# Interface mutations in a minibinder against a MarR-family regulator

The starting design is a 66-residue, three-helix minibinder that lays its second and third helices against a MarR-family DNA-binding transcriptional regulator from Sphingobacteriaceae. All structures and outcomes described here are computed predictions, untested by experiment.

Target sequence: MKDTHLASSLRNVTSKLFKRLRQQINTIDNLSITEISTLSNLYNHQPLFPSQMAEMVKIKAQSMSQIINKLEEANLILKTPSETDKRKVSVSLSGFGKEMVDKTRFERDEWLNEAIEHHLSVADKKLLQEAVALMEKLAEYK

Starting binder sequence: SRIERRAREFARRLRGLSPERRLYGLIILLYFLIEAEEARENGEEEEVADELEVEEEVFFFLYGPQ

On binder helix 2, Leu23, Leu26, Ile27, Leu30 and Tyr31 cover a largely nonpolar target surface that includes Leu17, Phe18, Leu21, Leu112 and Met135. On helix 3, Glu55 pairs with target Arg22, Val58 rests on target Ile33 and Ser37, and Phe61 lies among target Ser40, Tyr43, Val101 and Arg105. Each mutant is made from, and compared with, the best design so far, called the parent.

1. In the R21Q, R22N, V58F and F61Q mutant, binding is expected to fall far below the parent's. The mutations remove binder Arg22, which pairs with target Glu136, and the Phe61 ring, while adding bulk beside target Ile33. Any relief from losing the like charge of binder Arg21 near target Arg108 appears insufficient, although the mutant cannot be placed reliably enough to tell why.

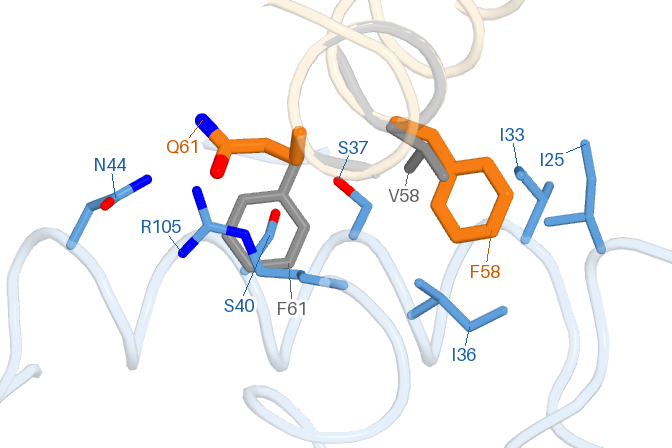
F61Q and V58F laid onto the parent's pose near target Ile33, Ser37, Ser40 and Arg105, with old side chains gray, new ones orange and target residues blue. In every panel, a dashed line is a polar contact in that particular model; a bond that most other predictions lack is treated as absent in the text.

2. Against the parent, the R22K, I27L, A49L and E55D mutant loses on predicted affinity. Binder Lys22 and Asp55 preserve the salt bridges, and Leu49 makes no steady contact. However, the shorter Asp55 no longer reaches target Phe18 and Ile33, and binder Leu27 trades target Phe18 and Leu21 for Thr14 and Met135. Poorer coverage of Phe18 is a plausible cause.

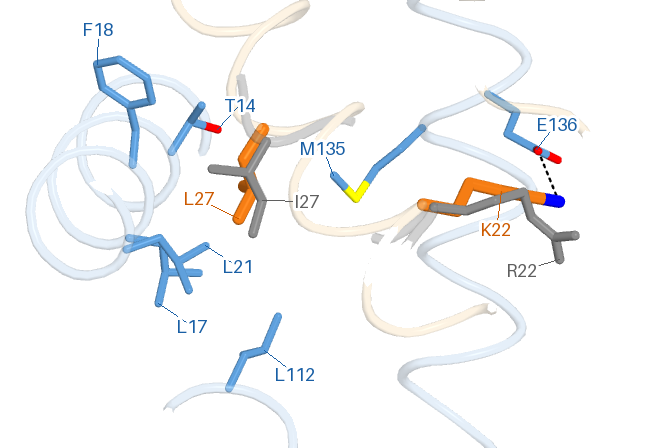
I27L and R22K with target Thr14, Leu17, Phe18, Leu21, Met135 and Glu136.

3. When L26K, D50L and E57S are introduced, the modelled complex is weaker, and its geometry is uncertain. In the parent, Leu26 lies on target Met135 and Glu136, Asp50 touches target Lys58, and Glu57 has no steady partner. Lysine could pair with Glu136, but the cost of bringing a charge against Met135 may be greater.

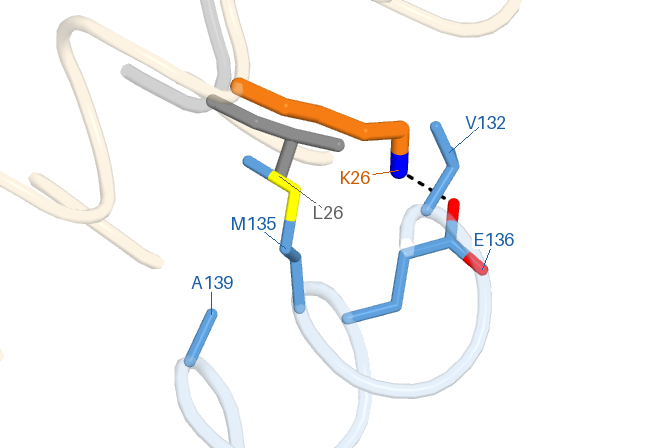
L26K with target Val132, Met135, Glu136 and Ala139.

4. The net prediction for R8L, F32Y, E53D and F61L is poorer binding. Binder Leu61 keeps target Ser40 and the backbone hydrogen bond to Arg105, but falls short of Tyr43 and Val101. Binder Asp53 also gives up the salt bridge to target Lys58. Shortening these side chains seems to outweigh new packing, such as binder Leu8 against target Glu140; binder Tyr32 stays on target Phe18.

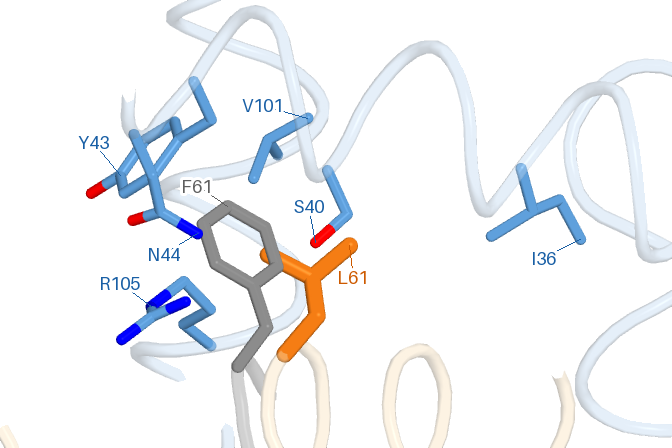
F61L with target Ser40, Tyr43, Val101 and Arg105.

5. Modelling suggests that, upon Y24L, L33F and D50Q, the binder loses affinity. Its Leu24 packs against target Leu21 and Leu112 but cannot make the tyrosine's hydrogen bond to the Leu21 backbone. Binder Phe33 and Gln50 only graze target Ala139 and Lys58, respectively, where their predecessors pack, so the loss may be shared among the sites.

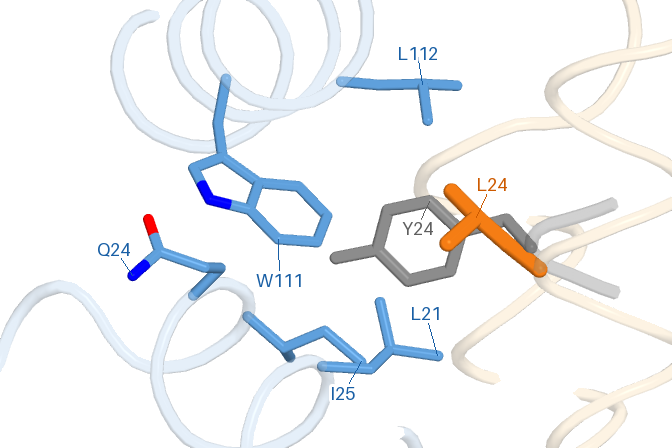
Y24L with target Leu21, Ile25 and Leu112.

6. When I28L, D50L, F61Y and Q66F are applied, the hold on the target is predicted to weaken greatly, and no dependable pose emerges. The parent's Ile28 and Asp50 touch target Phe18 and Lys58, respectively, while its Gln66 hydrogen-bonds to target Arg105. A phenylalanine side chain cannot replace that bond, and the hydroxyl added at binder position 61 may be hard to accommodate.

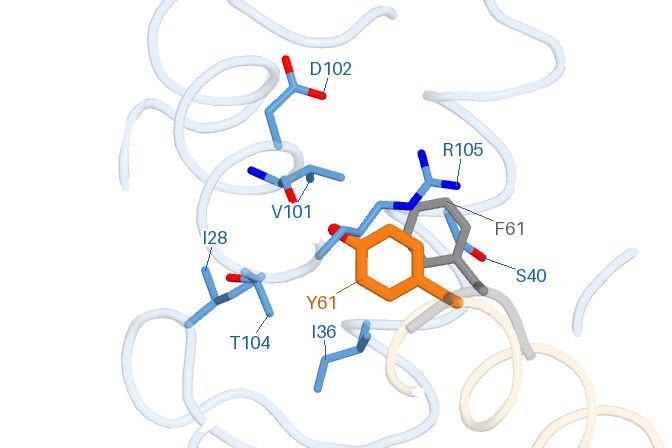
F61Y laid onto the parent's pose near target Ile36, Ser40, Val101 and Arg105.

7. With P19L, R22E and Y24E, binding is expected to increase relative to the parent. Unlike the proline, binder Leu19 packs on target Gln129 and Val132. Binder Glu24 loses the tyrosine's hydrogen bond but touches target Leu112 as well as Leu21. Binder Glu22 meets target Val132 and turns a salt bridge with Glu136 into a like-charge pairing, yet binder Arg15 now bridges to Glu136. The added packing and replacement bridge plausibly outweigh the repulsion. All three mutations are carried forward.

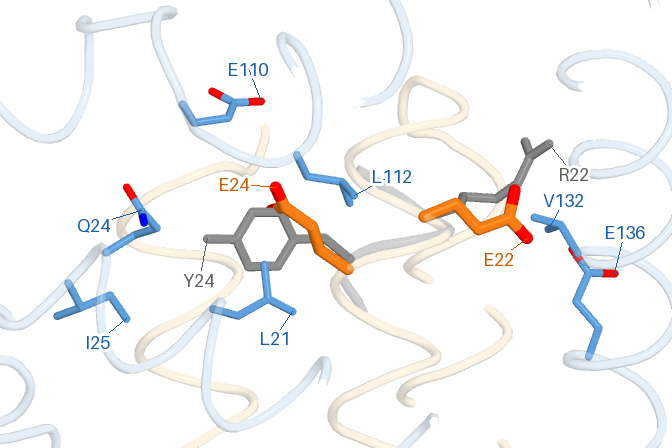
Y24E and R22E with target Leu21, Leu112, Val132 and Glu136.

8. Against this new parent, the R21F, I34L and L62V mutant loses on computed affinity. Binder Arg21, which in this parent pairs with target Glu110, becomes a phenylalanine with no steady partner. Binder Leu34 stays on target Arg11 and Val62 finds target Arg108, so the lost salt bridge is a likelier cause, perhaps along with binder Glu55 leaving target Ile33.

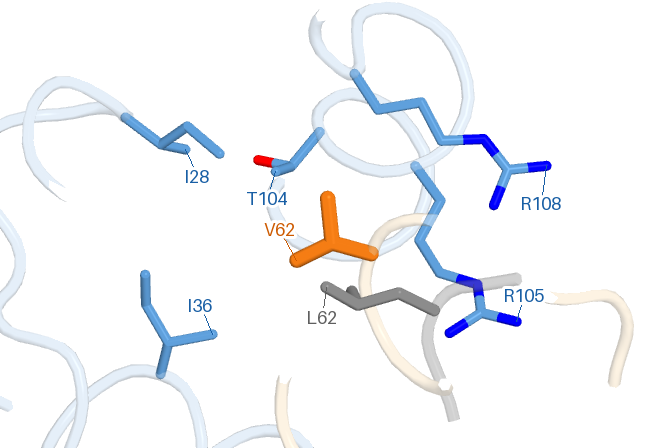
L62V with target Ile36, Thr104, Arg105 and Arg108.

9. Introducing Y31Q, E55V and F61V makes the predicted complex much weaker, with no trustworthy placement of the binder. Its Tyr31 ring, which covers target Ser15 and Phe18, is removed along with the Phe61 ring, and Val55 cannot pair with target Arg22. Stripping contacts from both helices at once probably explains the size of the loss.

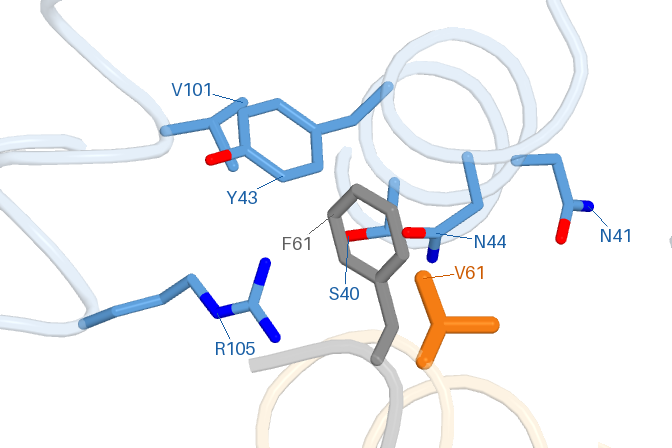
F61V with target Ser40, Tyr43, Val101 and Arg105.

10. For E22F, Y31L, V58W and F61W, the computed verdict is far poorer binding. The like charge near target Glu136 disappears, but so does the binder's Tyr31 ring over target Phe18. Tryptophans at binder positions 58 and 61 may be too large for the target surface along Ile33, Ser37 and Ser40, though no reliable pose is available to confirm crowding.

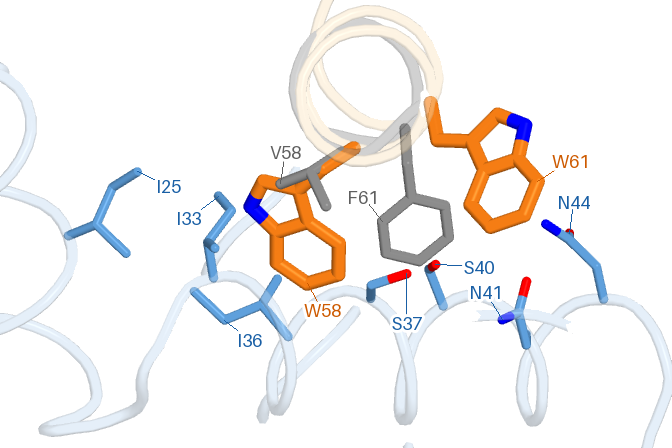
F61W and V58W laid onto the parent's pose near target Ile33, Ser37, Ser40 and Asn44.

11. Upon L23M, E24N and E55R, the modelled binder loses much of its affinity and has no settled position. Its Arg55 would face target Arg22, turning attraction into repulsion. Flexible methionine may also fit less well than binder Leu23 among target Leu112, Leu128, Val132 and Met135, and Asn24 has less reach than glutamate toward target Leu21.

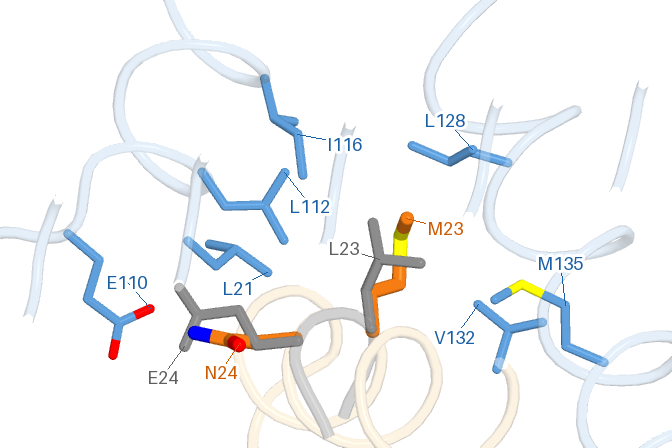
L23M and E24N with target Leu21, Leu112, Leu128, Val132 and Met135.

12. When E24D, I28K and L33A are applied, association is expected to weaken sharply. Binder Lys28 puts a charge where isoleucine meets target Phe18, while Asp24 and Ala33 shorten side chains that touch target Leu21 and Ala139, respectively. Each could erode nonpolar packing, but the mutant's pose is too uncertain to apportion the loss.

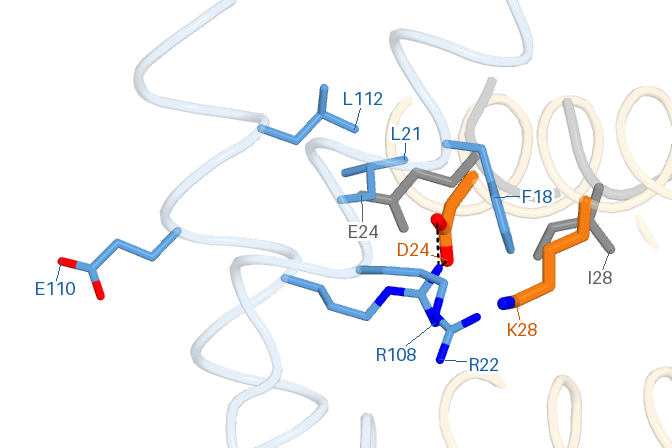
E24D and I28K with target Phe18, Leu21, Arg22, Arg108 and Leu112.

13. In the E20D, E41A, E56M and L62F mutant, binding is expected to rise far above the parent's. Where binder Leu62 only brushes target Thr104 and Arg105, Phe62 packs against both, reaches Ile25 and Ile36, and makes a backbone hydrogen bond to Arg108. Binder Asp20 adds target Leu112 and escapes the like charge of Glu117, while binder Glu24 gains a salt bridge to Arg108. Binder Ala41 and Met56 have no steady contacts. A ring filling unused space is the likeliest explanation, although it is not tested alone. All four mutations pass into the parent.

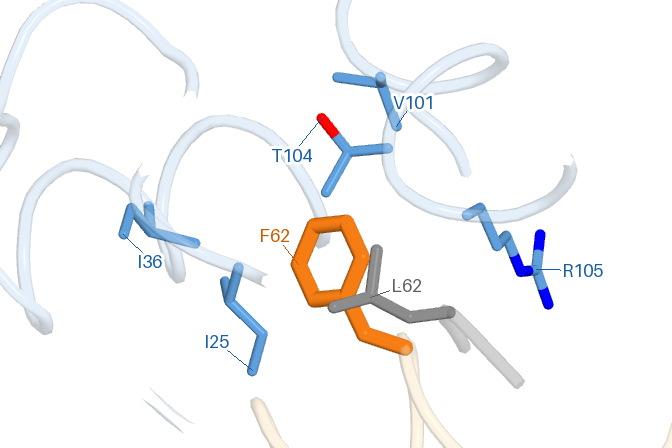
L62F with target Ile25, Ile36, Val101, Thr104 and Arg105.

14. Against the updated parent, the E24I, L29M and V58S mutant loses on predicted affinity. Binder Ile24 keeps target Leu21 and Leu112 but forfeits the Arg108 salt bridge. Binder Ser58 hydrogen-bonds to target Ser37 in place of packing on Ile25 and Ile33, while Met29 stays on target Ala139. New polar contacts, including those of binder Tyr31 and Glu55 with target Arg22, apparently fail to compensate.

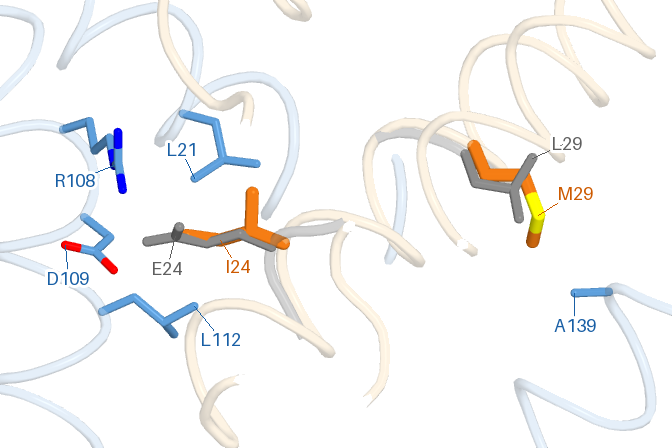
E24I and L29M with target Leu21, Arg108, Asp109, Leu112 and Ala139.

15. When R12K, I27L, I28L and F59Y are introduced, the computed complex is much weaker. The parent's Phe59 lies against target Phe18, Leu21, Arg22 and Ile25, whereas Tyr59 holds no steady contact, perhaps because its hydroxyl is costly to bury. Binder Leu27 again leaves target Phe18 and Leu21, and Leu28 shifts from Leu21 to Phe18. Binder position 12 has little contact to lose.

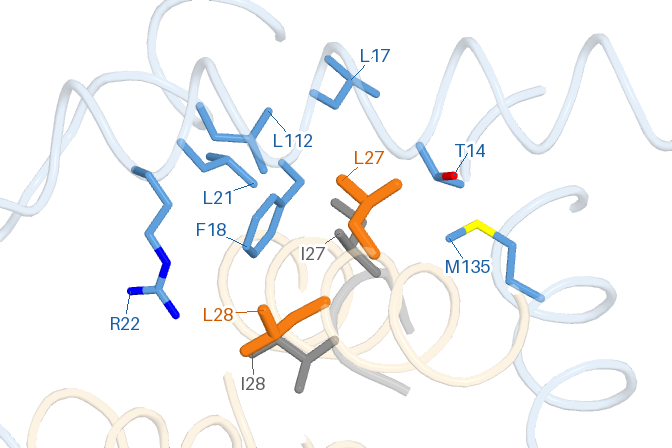
I27L and I28L with target Leu17, Phe18, Leu21 and Met135.

16. The net prediction for D20E, E22R, E24Y and V54I is far poorer binding. Three of these restore starting residues. Binder Arg22 regains its bridge to target Glu136, but Tyr24 loses target Arg108 and Leu112. Binder Glu20 exchanges target Asn113 for Ile116, and Ile54 moves from target Val57 to Ile33. The contacts of binder Glu24 may therefore be worth more than the recovered bridge.

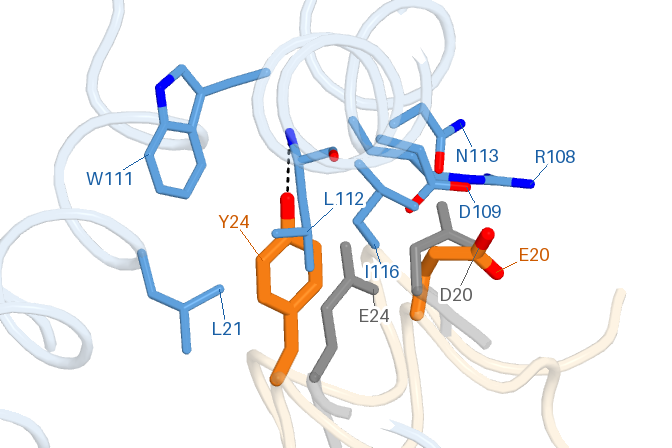
E24Y and D20E with target Leu21, Arg108, Leu112, Asn113 and Ile116.

17. Modelling suggests that, upon R8I, I28M, E55F and F61N, the binder suffers a large loss of affinity, leaving its pose unresolved. Small, polar Asn61 is unlikely to replace a ring spanning target Ser40, Tyr43, Asn44, Val101 and Arg105. Binder Ile8 cannot make arginine's hydrogen bond to the target Ala139 backbone, and Met28 and Phe55 may disturb packing on target Leu21 and Ile33.

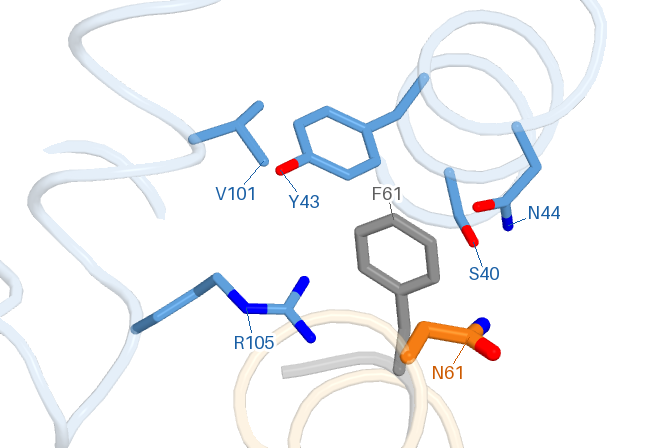
F61N with target Ser40, Tyr43, Asn44, Val101 and Arg105.

18. Applying V58M, F59Q, F61Y and F62H is predicted to weaken the interaction severely, and no clear binding mode remains. The binder's three interfacial phenylalanines on helix 3 all become more polar, and position 58 grows longer. The parent's Val58, Phe59 and Phe62 converge on target Ile25, so disruption of this hydrophobic cluster is a reasonable inference.

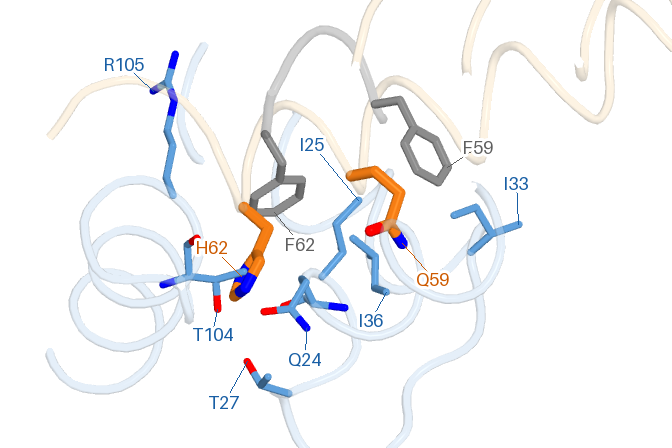
F59Q and F62H laid onto the parent's pose near target Ile25, Ile36, Thr104 and Arg105.

19. With L23E, E24R, F59V and F62R, binding is expected to decrease greatly relative to the parent. Binder Glu23 would bring a charge among target Leu112, Leu128 and Met135. Binder Arg24 and Arg62 would approach target Arg108 and Arg105, and Val59 offers less cover for target Phe18. Charge burial and repulsion are plausible causes, although the mutant cannot be positioned with confidence.

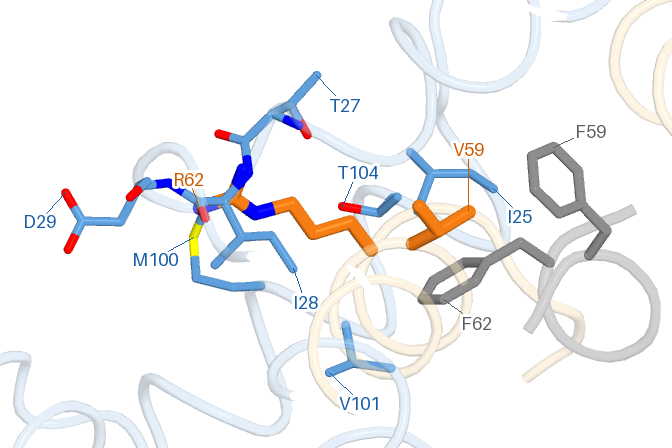
F62R and F59V laid onto the parent's pose near target Ile25, Val101 and Thr104.

The best design overall is mutant 13, which carries P19L, E20D, R22E, Y24E, E41A, E56M and L62F. It is predicted to bind far better than the starting design, through a confidently modelled interface.

Final binder sequence: SRIERRAREFARRLRGLSLDRELEGLIILLYFLIEAEEARANGEEEEVADELEVEMEVFFFFYGPQ

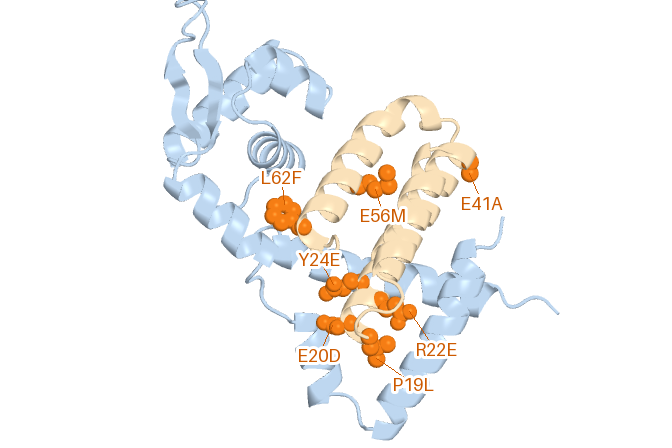
The whole final complex, with the target pale blue, the binder pale orange and side chains that differ from the start as orange spheres.

Because every mutant combines several mutations, preferences at single positions remain inferences. On binder helix 3, the predictions favor phenylalanine at 59, over target Phe18 and Leu21; at 61, by target Tyr43 and Val101; and at 62, against target Ile25 and Ile36. Beside these rings they favor a compact valine at 58 and a glutamate at 55, near target Ile33 and Arg22.

On binder helix 2, they favor leucines at 19, 23 and 26 over the target patch formed by Leu112, Leu128, Val132 and Met135, with isoleucines at 27 and 28 and tyrosine at 31 around target Phe18 and Leu21. Glutamate appears to suit binder position 24, where its carbon chain can pack while its charge pairs with target Arg108, and aspartate at 20 fits beside target Asn113.

The predictions argue against placing charges on the binder's nonpolar face at 23, 26 or 28, or arginines at 24, 55 or 62, opposite the target's own. They also disfavor bulky or polar residues at 58 and replacement of the interfacial phenylalanines on helix 3, with even tyrosine at 59 or 61 appearing only in mutants expected to bind far more weakly.